Mutational analysis of a minibinder against holo-[acyl-carrier-protein] synthase

Target, holo-[acyl-carrier-protein] synthase from the Terrabacteria group: MQQVGIDIEEISRFENKTIENDSHFLNKIYTENELDYCFSNAQPARHLAARFCAKEAVVKALSNILNKNLSYSQIEILRRENGSPYVNLIGCEENIAIALSLSHDKDKAIAFVIANKL

Starting minibinder, 92 residues: QVFNPEPFIIMFEYLVKEEGMSPRDAFRISAKIGVKMIAQFFGKEDYEDSEFGEEKIDKTADEVEEEYGDDEEAYKEKLKEYLEKAYEAMNR

A model of the two together, with the target as the first chain:
Amino acid sequence: MQQVGIDIEEISRFENKTIENDSHFLNKIYTENELDYCFSNAQPARHLAARFCAKEAVVKALSNILNKNLSYSQIEILRRENGSPYVNLIGCEENIAIALSLSHDKDKAIAFVIANKL
Amino acid sequence: QVFNPEPFIIMFEYLVKEEGMSPRDAFRISAKIGVKMIAQFFGKEDYEDSEFGEEKIDKTADEVEEEYGDDEEAYKEKLKEYLEKAYEAMNR
Repeated sequence: MQQVGIDIEEISRFENKTIENDSHFLNKIYTENELDYCFSNAQPARHLAARFCAKEAVVKALSNILNKNLSYSQIEILRRENGSPYVNLIGCEENIAIALSLSHDKDKAIAFVIANKL
Repeated sequence: QVFNPEPFIIMFEYLVKEEGMSPRDAFRISAKIGVKMIAQFFGKEDYEDSEFGEEKIDKTADEVEEEYGDDEEAYKEKLKEYLEKAYEAMNR
């Protein structure tokens, strides 16, 4: 059963975030791998927004597949060597196929997810 | 090997109805994301320079707008056609 999730987020929500000043907020949402990647970039806000957006889209797509909600830190957004995004579900034993596409449009991040339980 | 456009139509409708985008902008975003996702499926990343990239998307949107204005159903039909063609081209 194929499920769709979509989310759009203002990039400005994530401007001026730093590990030093915002660690409680950031660690509730992102994994260490995600933070390492996002803050390795000159403009972390775009990457933080994209991953939050992706996590929201995954939650929406999985709402009809899973009996429980995963926390944002259980939905890890990683990159293949070629740069394309993929989803790693941490602590989830269900066999779920997830396709993810990310985009930016001006001041917004957009995520689109298609999920199937296998 | 039948392409299913319905998930991308759902995205288009969400962008118009929930995010308040014009049909033109919803088409542009949905087509861009759809092409990227199809390319990822076939292992053809970085397809933005192809015959289905942003320049072609903008030209296609211009054609719909010129003939139909901001008719939501016209943009949806064009989105289906656009992504079906992208799928066929990449499925080779």

The site lies mainly on the target's β-strands, where V4, I6, I8, I110, F112 and I114 form a hydrophobic surface. Binder helix 1 covers the V4 to I8 side, while helix 2 runs along target residues A99 to D105. All structures and binding effects described here are computed, not measured. Each trial mutates the template, meaning the best design so far.

Trial 1. In M11L+E45M, binder M11 rests on target I6 and F112, and loop residue E45 lies against target N82. The pair yields a tighter predicted binder and becomes the template. Both new residues keep the same partners. Leucine may fill the hydrophobic site with less flexibility than methionine, though its contribution cannot be separated from that of M45.

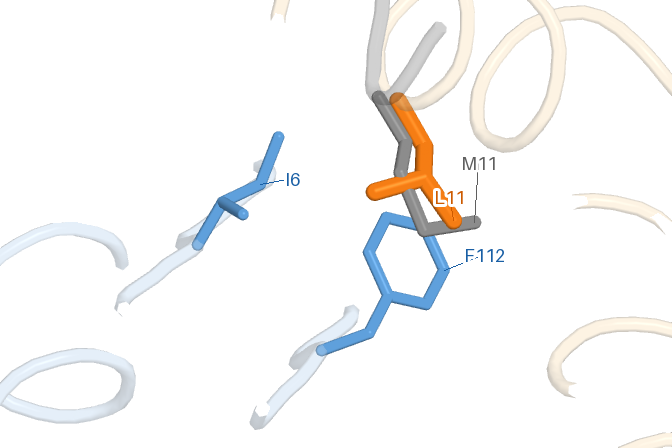
M11L beside target I6 and F112, with the old side chain gray, the new one orange and target residues blue. The close-ups each come from a single predicted structure, whose polar contacts are dashed; the text goes by what most predictions agree on, which may be fewer bonds.

Trial 2. P7V+L15M changes helix 1, where P7 contacts target V4 and I114 and L15 grazes I8. Calculations indicate that it disfavors complex formation. V7 adds target F112 and M15 remains marginal, but binder N4 loses its hydrogen bond to target Q2. Replacing proline may shift the start of the helix.

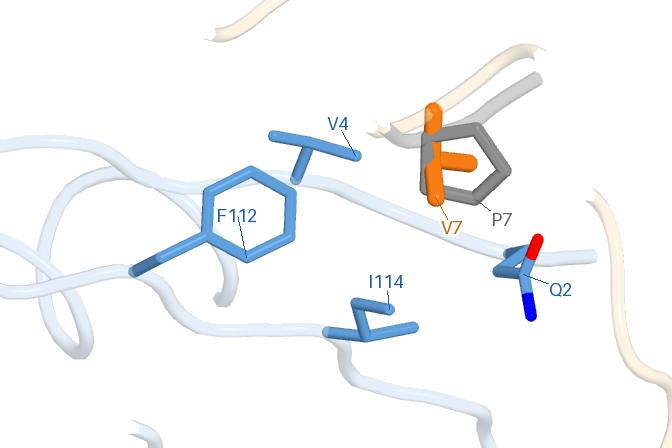
P7V with target Q2, V4, F112 and I114.

Trial 3. L11V+Y14D+L15V alters the residues covering target I6 and F112 (L11), I6 (Y14) and the edge of I8 (L15). The template is by far the better predicted binder. The new residues keep those partners, but binder N4 releases target Q2 and binder I33 leaves S103. Smaller side chains and a carboxylate beside I6 probably cover this nonpolar surface poorly.

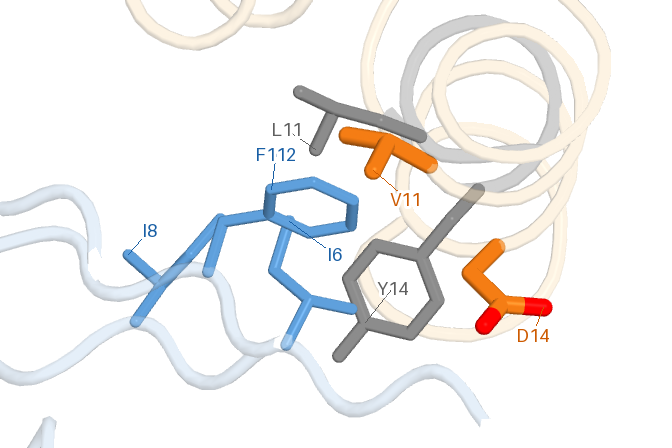
L11V+Y14D with target I6, I8 and F112.

Trial 4. P7W+M37V+M45Y replaces P7, on target V4 and I114; M45, on N82; and helix 2 residue M37, which spans A99, L100, S101, F112 and I114. The variant performs far worse than the template in the model. W7 trades I114 for Q2 and F112, and Y45 adds S84, but V37 retains only F112. Valine seems too short to bridge the strands, and the hydrogen bonds of binder N4 and I33 also disappear.

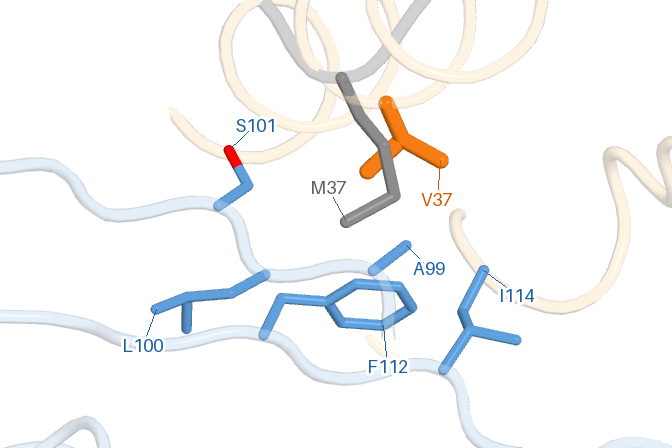
M37V with target A99, L100, S101, F112 and I114.

Trial 5. I10M+R28Q+M37F changes I10, which contacts target V4; R28, which forms a salt bridge with D105; and the central M37. It yields a much looser predicted binder. The complex cannot be modelled reliably, so no new contacts can be assigned. Losing the charge pair while reshaping hydrophobic contacts is a possible cause.

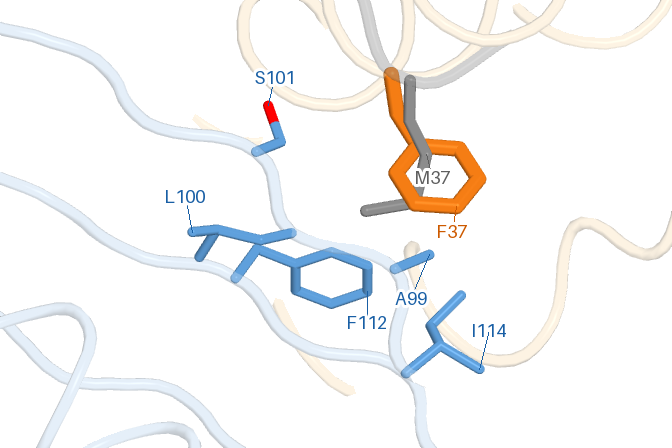
M37F with target A99, L100, S101, F112 and I114.

Trial 6. R28W+K32R+K36S targets helix 2 residues that pair with target D105 (R28) and hydrogen-bond to the backbones of H104 (K32) and L102 (K36). Calculations indicate that it strongly disfavors complex formation. W28 finds no stable partner, while R32 and S36 only brush S103 and S101. Loss of the salt bridge and backbone hydrogen bonds probably loosens this edge of the interface.

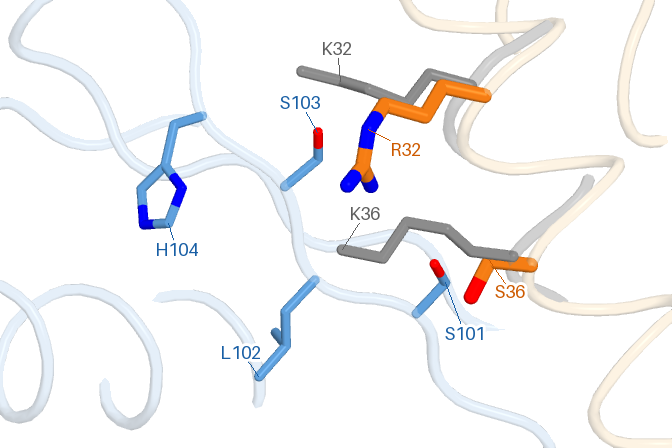
K36S+K32R with target S101, L102, S103 and H104.

Trial 7. P7A+M37F+V64L combines changes at P7 (target V4 and I114) and M37 (A99 to S101, F112, I114) with one in helix 3, off the interface. Of the two designs, the template is the better predicted binder. A7 makes only faint contacts, and F37 keeps methionine's partners except L100. A ring can evidently occupy position 37, though perhaps less snugly than a flexible chain.

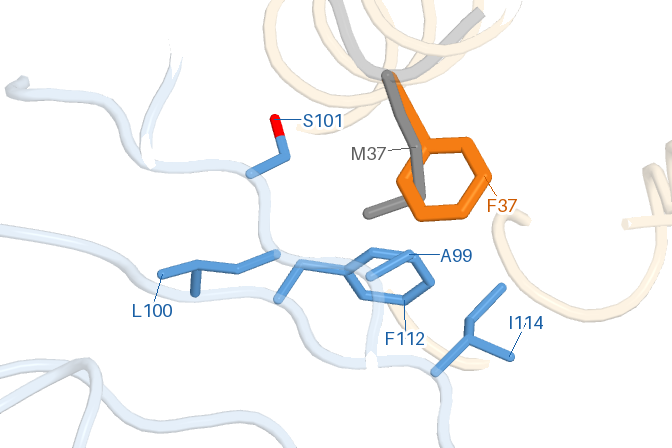
M37F with target A99, L100, S101, F112 and I114.

Trial 8. I9V+Y75T+E84K changes binder residues in helices 1 and 4 that have no lasting target contact. The variant performs better than the template in the model and replaces it. The new residues also stay clear of the target, so contacts do not explain the gain; an effect on the binder's fold or charge is possible.

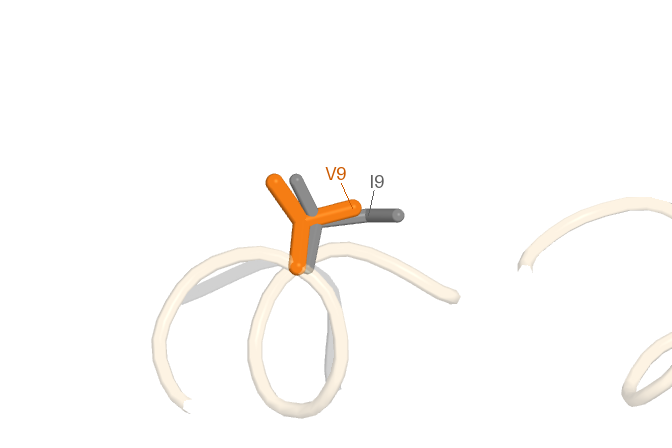
I9V, with no target residue near enough to draw.

Trial 9. P7A+L15V+Q40R changes P7, now resting on target I114; L15, at the edge of I8; and Q40, which lies against S84 and hydrogen-bonds to the L100 backbone. It yields a much looser predicted binder. A7 and V15 touch the target only lightly, and R40 keeps the hydrogen bond but leaves S84. Binder M37 and M45 also lose L100 and N82, suggesting that this end of helix 2 is displaced.

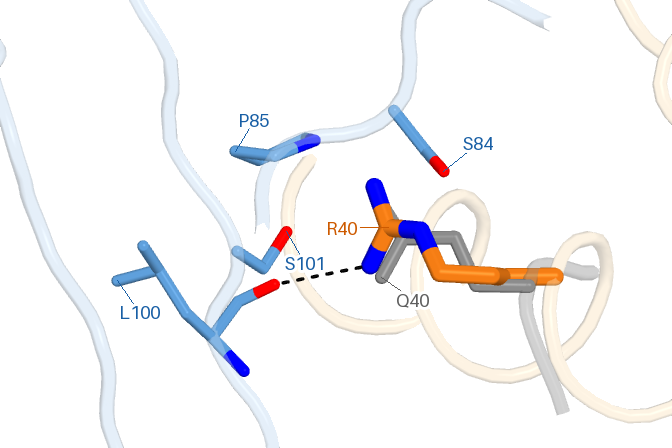
Q40R with target S84, P85, L100 and S101.

Trial 10. P7L+I29L+Q40I alters the contacts with target I114 (P7), D105 and I110 (I29), and S84 and L100 (Q40). Calculations indicate that it strongly disfavors complex formation. L7 adds Q2 and V4, L29 keeps its partners, and binder E19 gains a salt bridge to K108. These gains appear not to offset the lost hydrogen bonds from binder N4 to Q2 and from position 40 to L100, which isoleucine's side chain cannot supply.

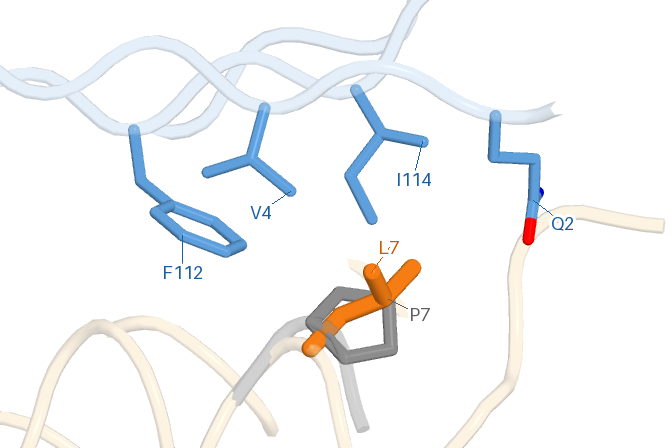
P7L with target Q2, V4, F112 and I114.

Trial 11. D58E+E67K changes helix 3 residues that do not engage the target. Neither design is the better predicted binder, and the template stays. Both positions remain outside the interface, consistent with the neutral result, although binder P7 picks up target F112.

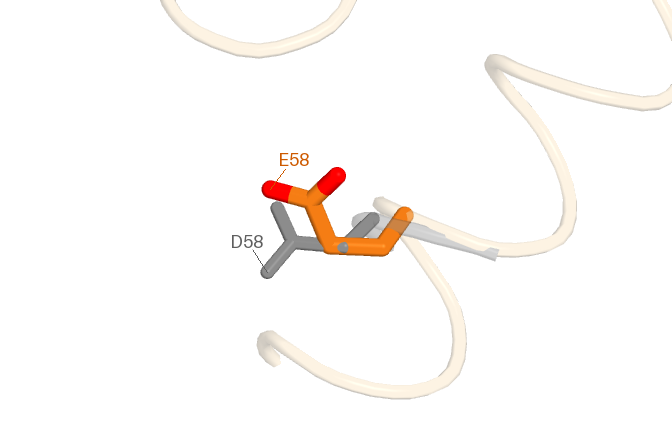
D58E, with no target residue near enough to draw.

Trial 12. P7L+L11W+Y14V reworks the helix 1 face that meets target I114 (P7), I6 and F112 (L11), and I6 and I8 (Y14). The variant performs far worse than the template in the model. Its placement on the target is uncertain. Tryptophan may crowd position 11 while valine leaves I6 less covered.

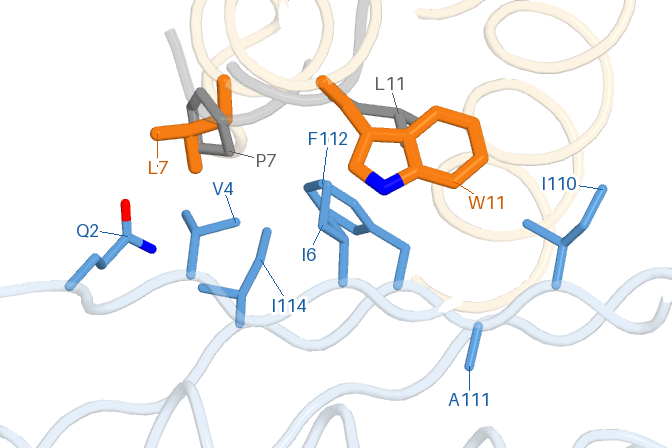
L11W+P7L with target Q2, V4, I6, I110, F112 and I114.

Trial 13. P7Q+F8M+L15M replaces the residues on target I114 and F112 and at the margin of I8, respectively. It yields a much looser predicted binder. M8 and M15 keep their partners, but Q7 leaves I114 to hydrogen-bond with target Q2. Binder V2 also bonds to Q2 as N4 lets go, and F3 takes over I114. This rearranged N-terminus, with no aromatic ring at position 8, may fit less well.

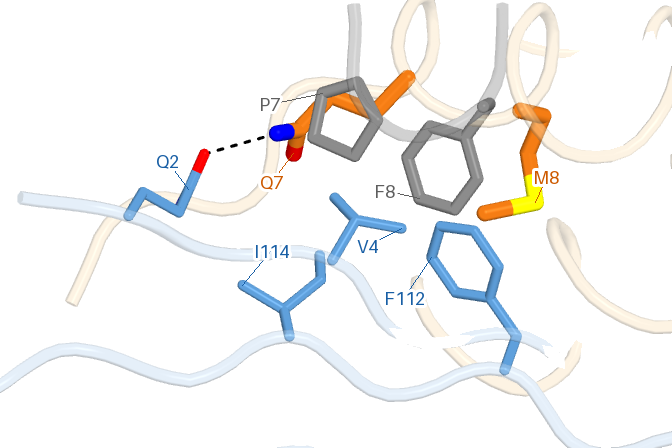
P7Q+F8M with target Q2, V4, F112 and I114.

Trial 14. P7Y+L11N+Y14H again changes the residues over target I114, I6, F112 and I8. Calculations indicate that it strongly disfavors complex formation. Y7 makes broad contacts and hydrogen-bonds to Q2, which binder N4 releases, and binder K32 gains a salt bridge to D105. However, H14 loses I8 and N11 sets a polar amide against I6 and F112, probably a costly burial.

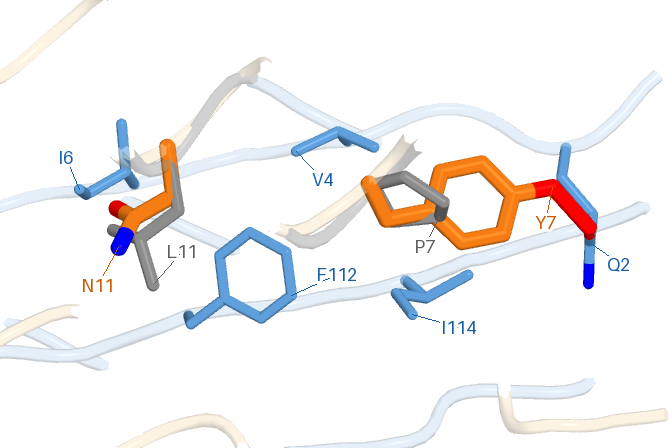
P7Y+L11N with target Q2, V4, I6, F112 and I114.

Trial 15. P7W+M21F+Q40I changes P7 (target I114), Q40 (S84 and L100) and loop residue M21, which skims I8. The template is by far the better predicted binder. W7 adds Q2 and F112, and F21 moves to K108. As in trial 10, the hydrogen bonds of binder positions 4 and 40 vanish, and extra bulk does not seem to compensate.

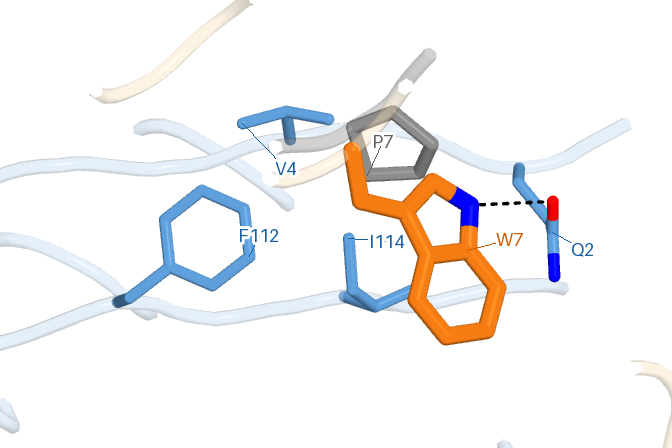
P7W with target Q2, V4, F112 and I114.

Trial 16. E19D+M37E changes E19, beside target I8, and M37, across A99 to S101, F112 and I114. The variant performs far worse than the template in the model. D19 keeps I8 and gains a salt bridge to K108, but E37 holds only S101, through a hydrogen bond. Neighboring binder residues I33 and Q40 also lose contacts. A charge in this largely nonpolar site is the likely liability.

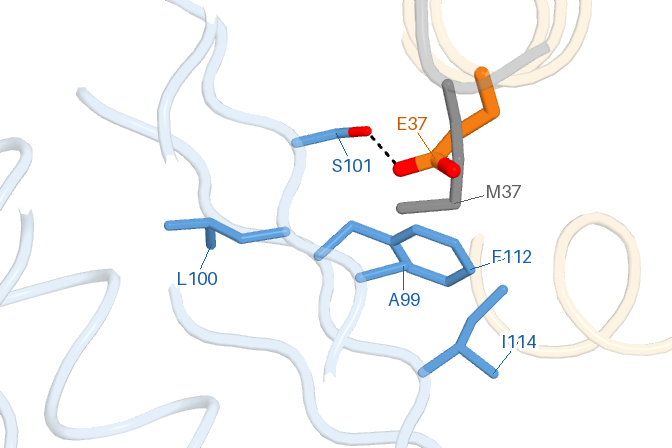
M37E with target A99, L100, S101, F112 and I114.

Trial 17. L11F+Y14D+R28M replaces the residues covering target I6, I8 and F112 and the partner of D105. It yields a much looser predicted binder. No dependable binding geometry emerges. Crowding at position 11, a charge at 14 and loss of the salt bridge could each contribute.

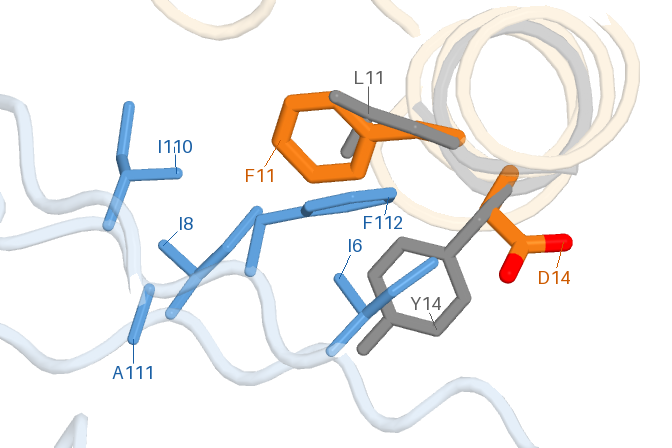
L11F+Y14D with target I6, I8, I110 and F112.

Trial 18. In I33L+F41Q+E63K, only I33 engages the target, contacting S103, I110 and F112 and hydrogen-bonding to S101 through its backbone. Calculations indicate that the mutations favor complex formation, and the variant becomes the template. L33 keeps those interactions and also nestles against S101 and L102, while Q41 and K63 remain off the interface. Leucine's shape may suit this strand better, although no variant isolates it.

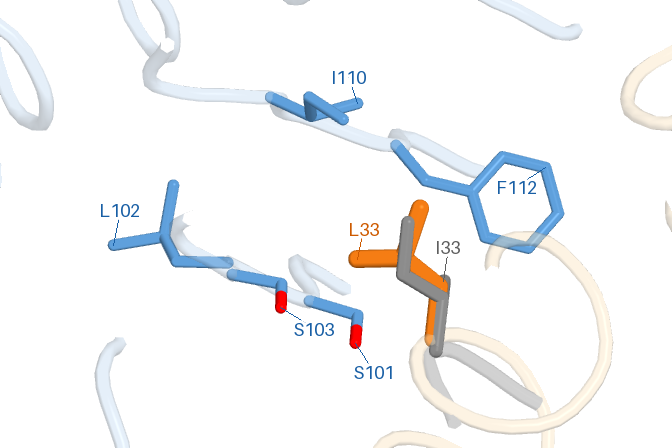
I33L with target S101, L102, S103, I110 and F112.

The best design overall comes from trial 18 and carries I9V+M11L+I33L+F41Q+E45M+E63K+Y75T+E84K. It is predicted to bind far better than the starting design, with a confidently modelled interface.

Final sequence: QVFNPEPFVILFEYLVKEEGMSPRDAFRISAKLGVKMIAQQFGKMDYEDSEFGEEKIDKTADKVEEEYGDDEEATKEKLKEYLKKAYEAMNR

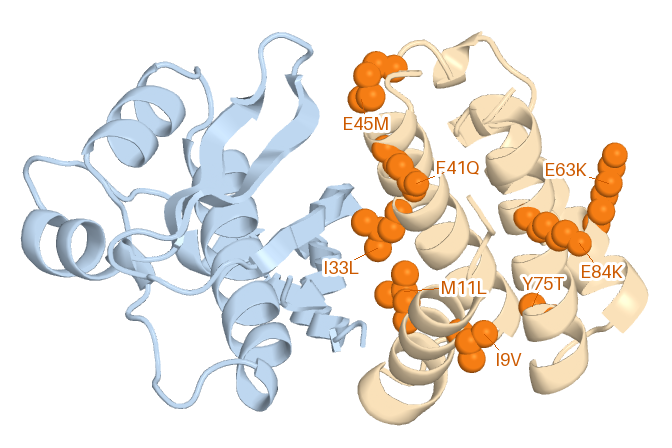
The final complex, with the target pale blue, the binder pale orange and side chains that differ from the start as orange spheres.

The predictions favor a hydrophobic center of medium-sized binder side chains: leucine at 11 over target I6 and F112, leucine at 33 between S101 to S103 and I110 and F112, and methionine at 37 reaching from A99 to I114. Binder P7, F8, I10, Y14 and I29 complete this surface, with M45 beside target N82. At the rim, the favored designs keep polar links from binder N4 to target Q2, R28 to D105, and K36 and Q40 to the L102 and L100 backbones.

The predictions disfavor variants that replace P7 or Q40, put small, polar or aromatic residues at 11, shorten, charge or enlarge 37, remove the tyrosine at 14, or strip the basic residues from helix 2. Added contacts from bulkier residues at 7 do not rescue any variant. Because every trial combines mutations, these preferences are inferences about individual positions.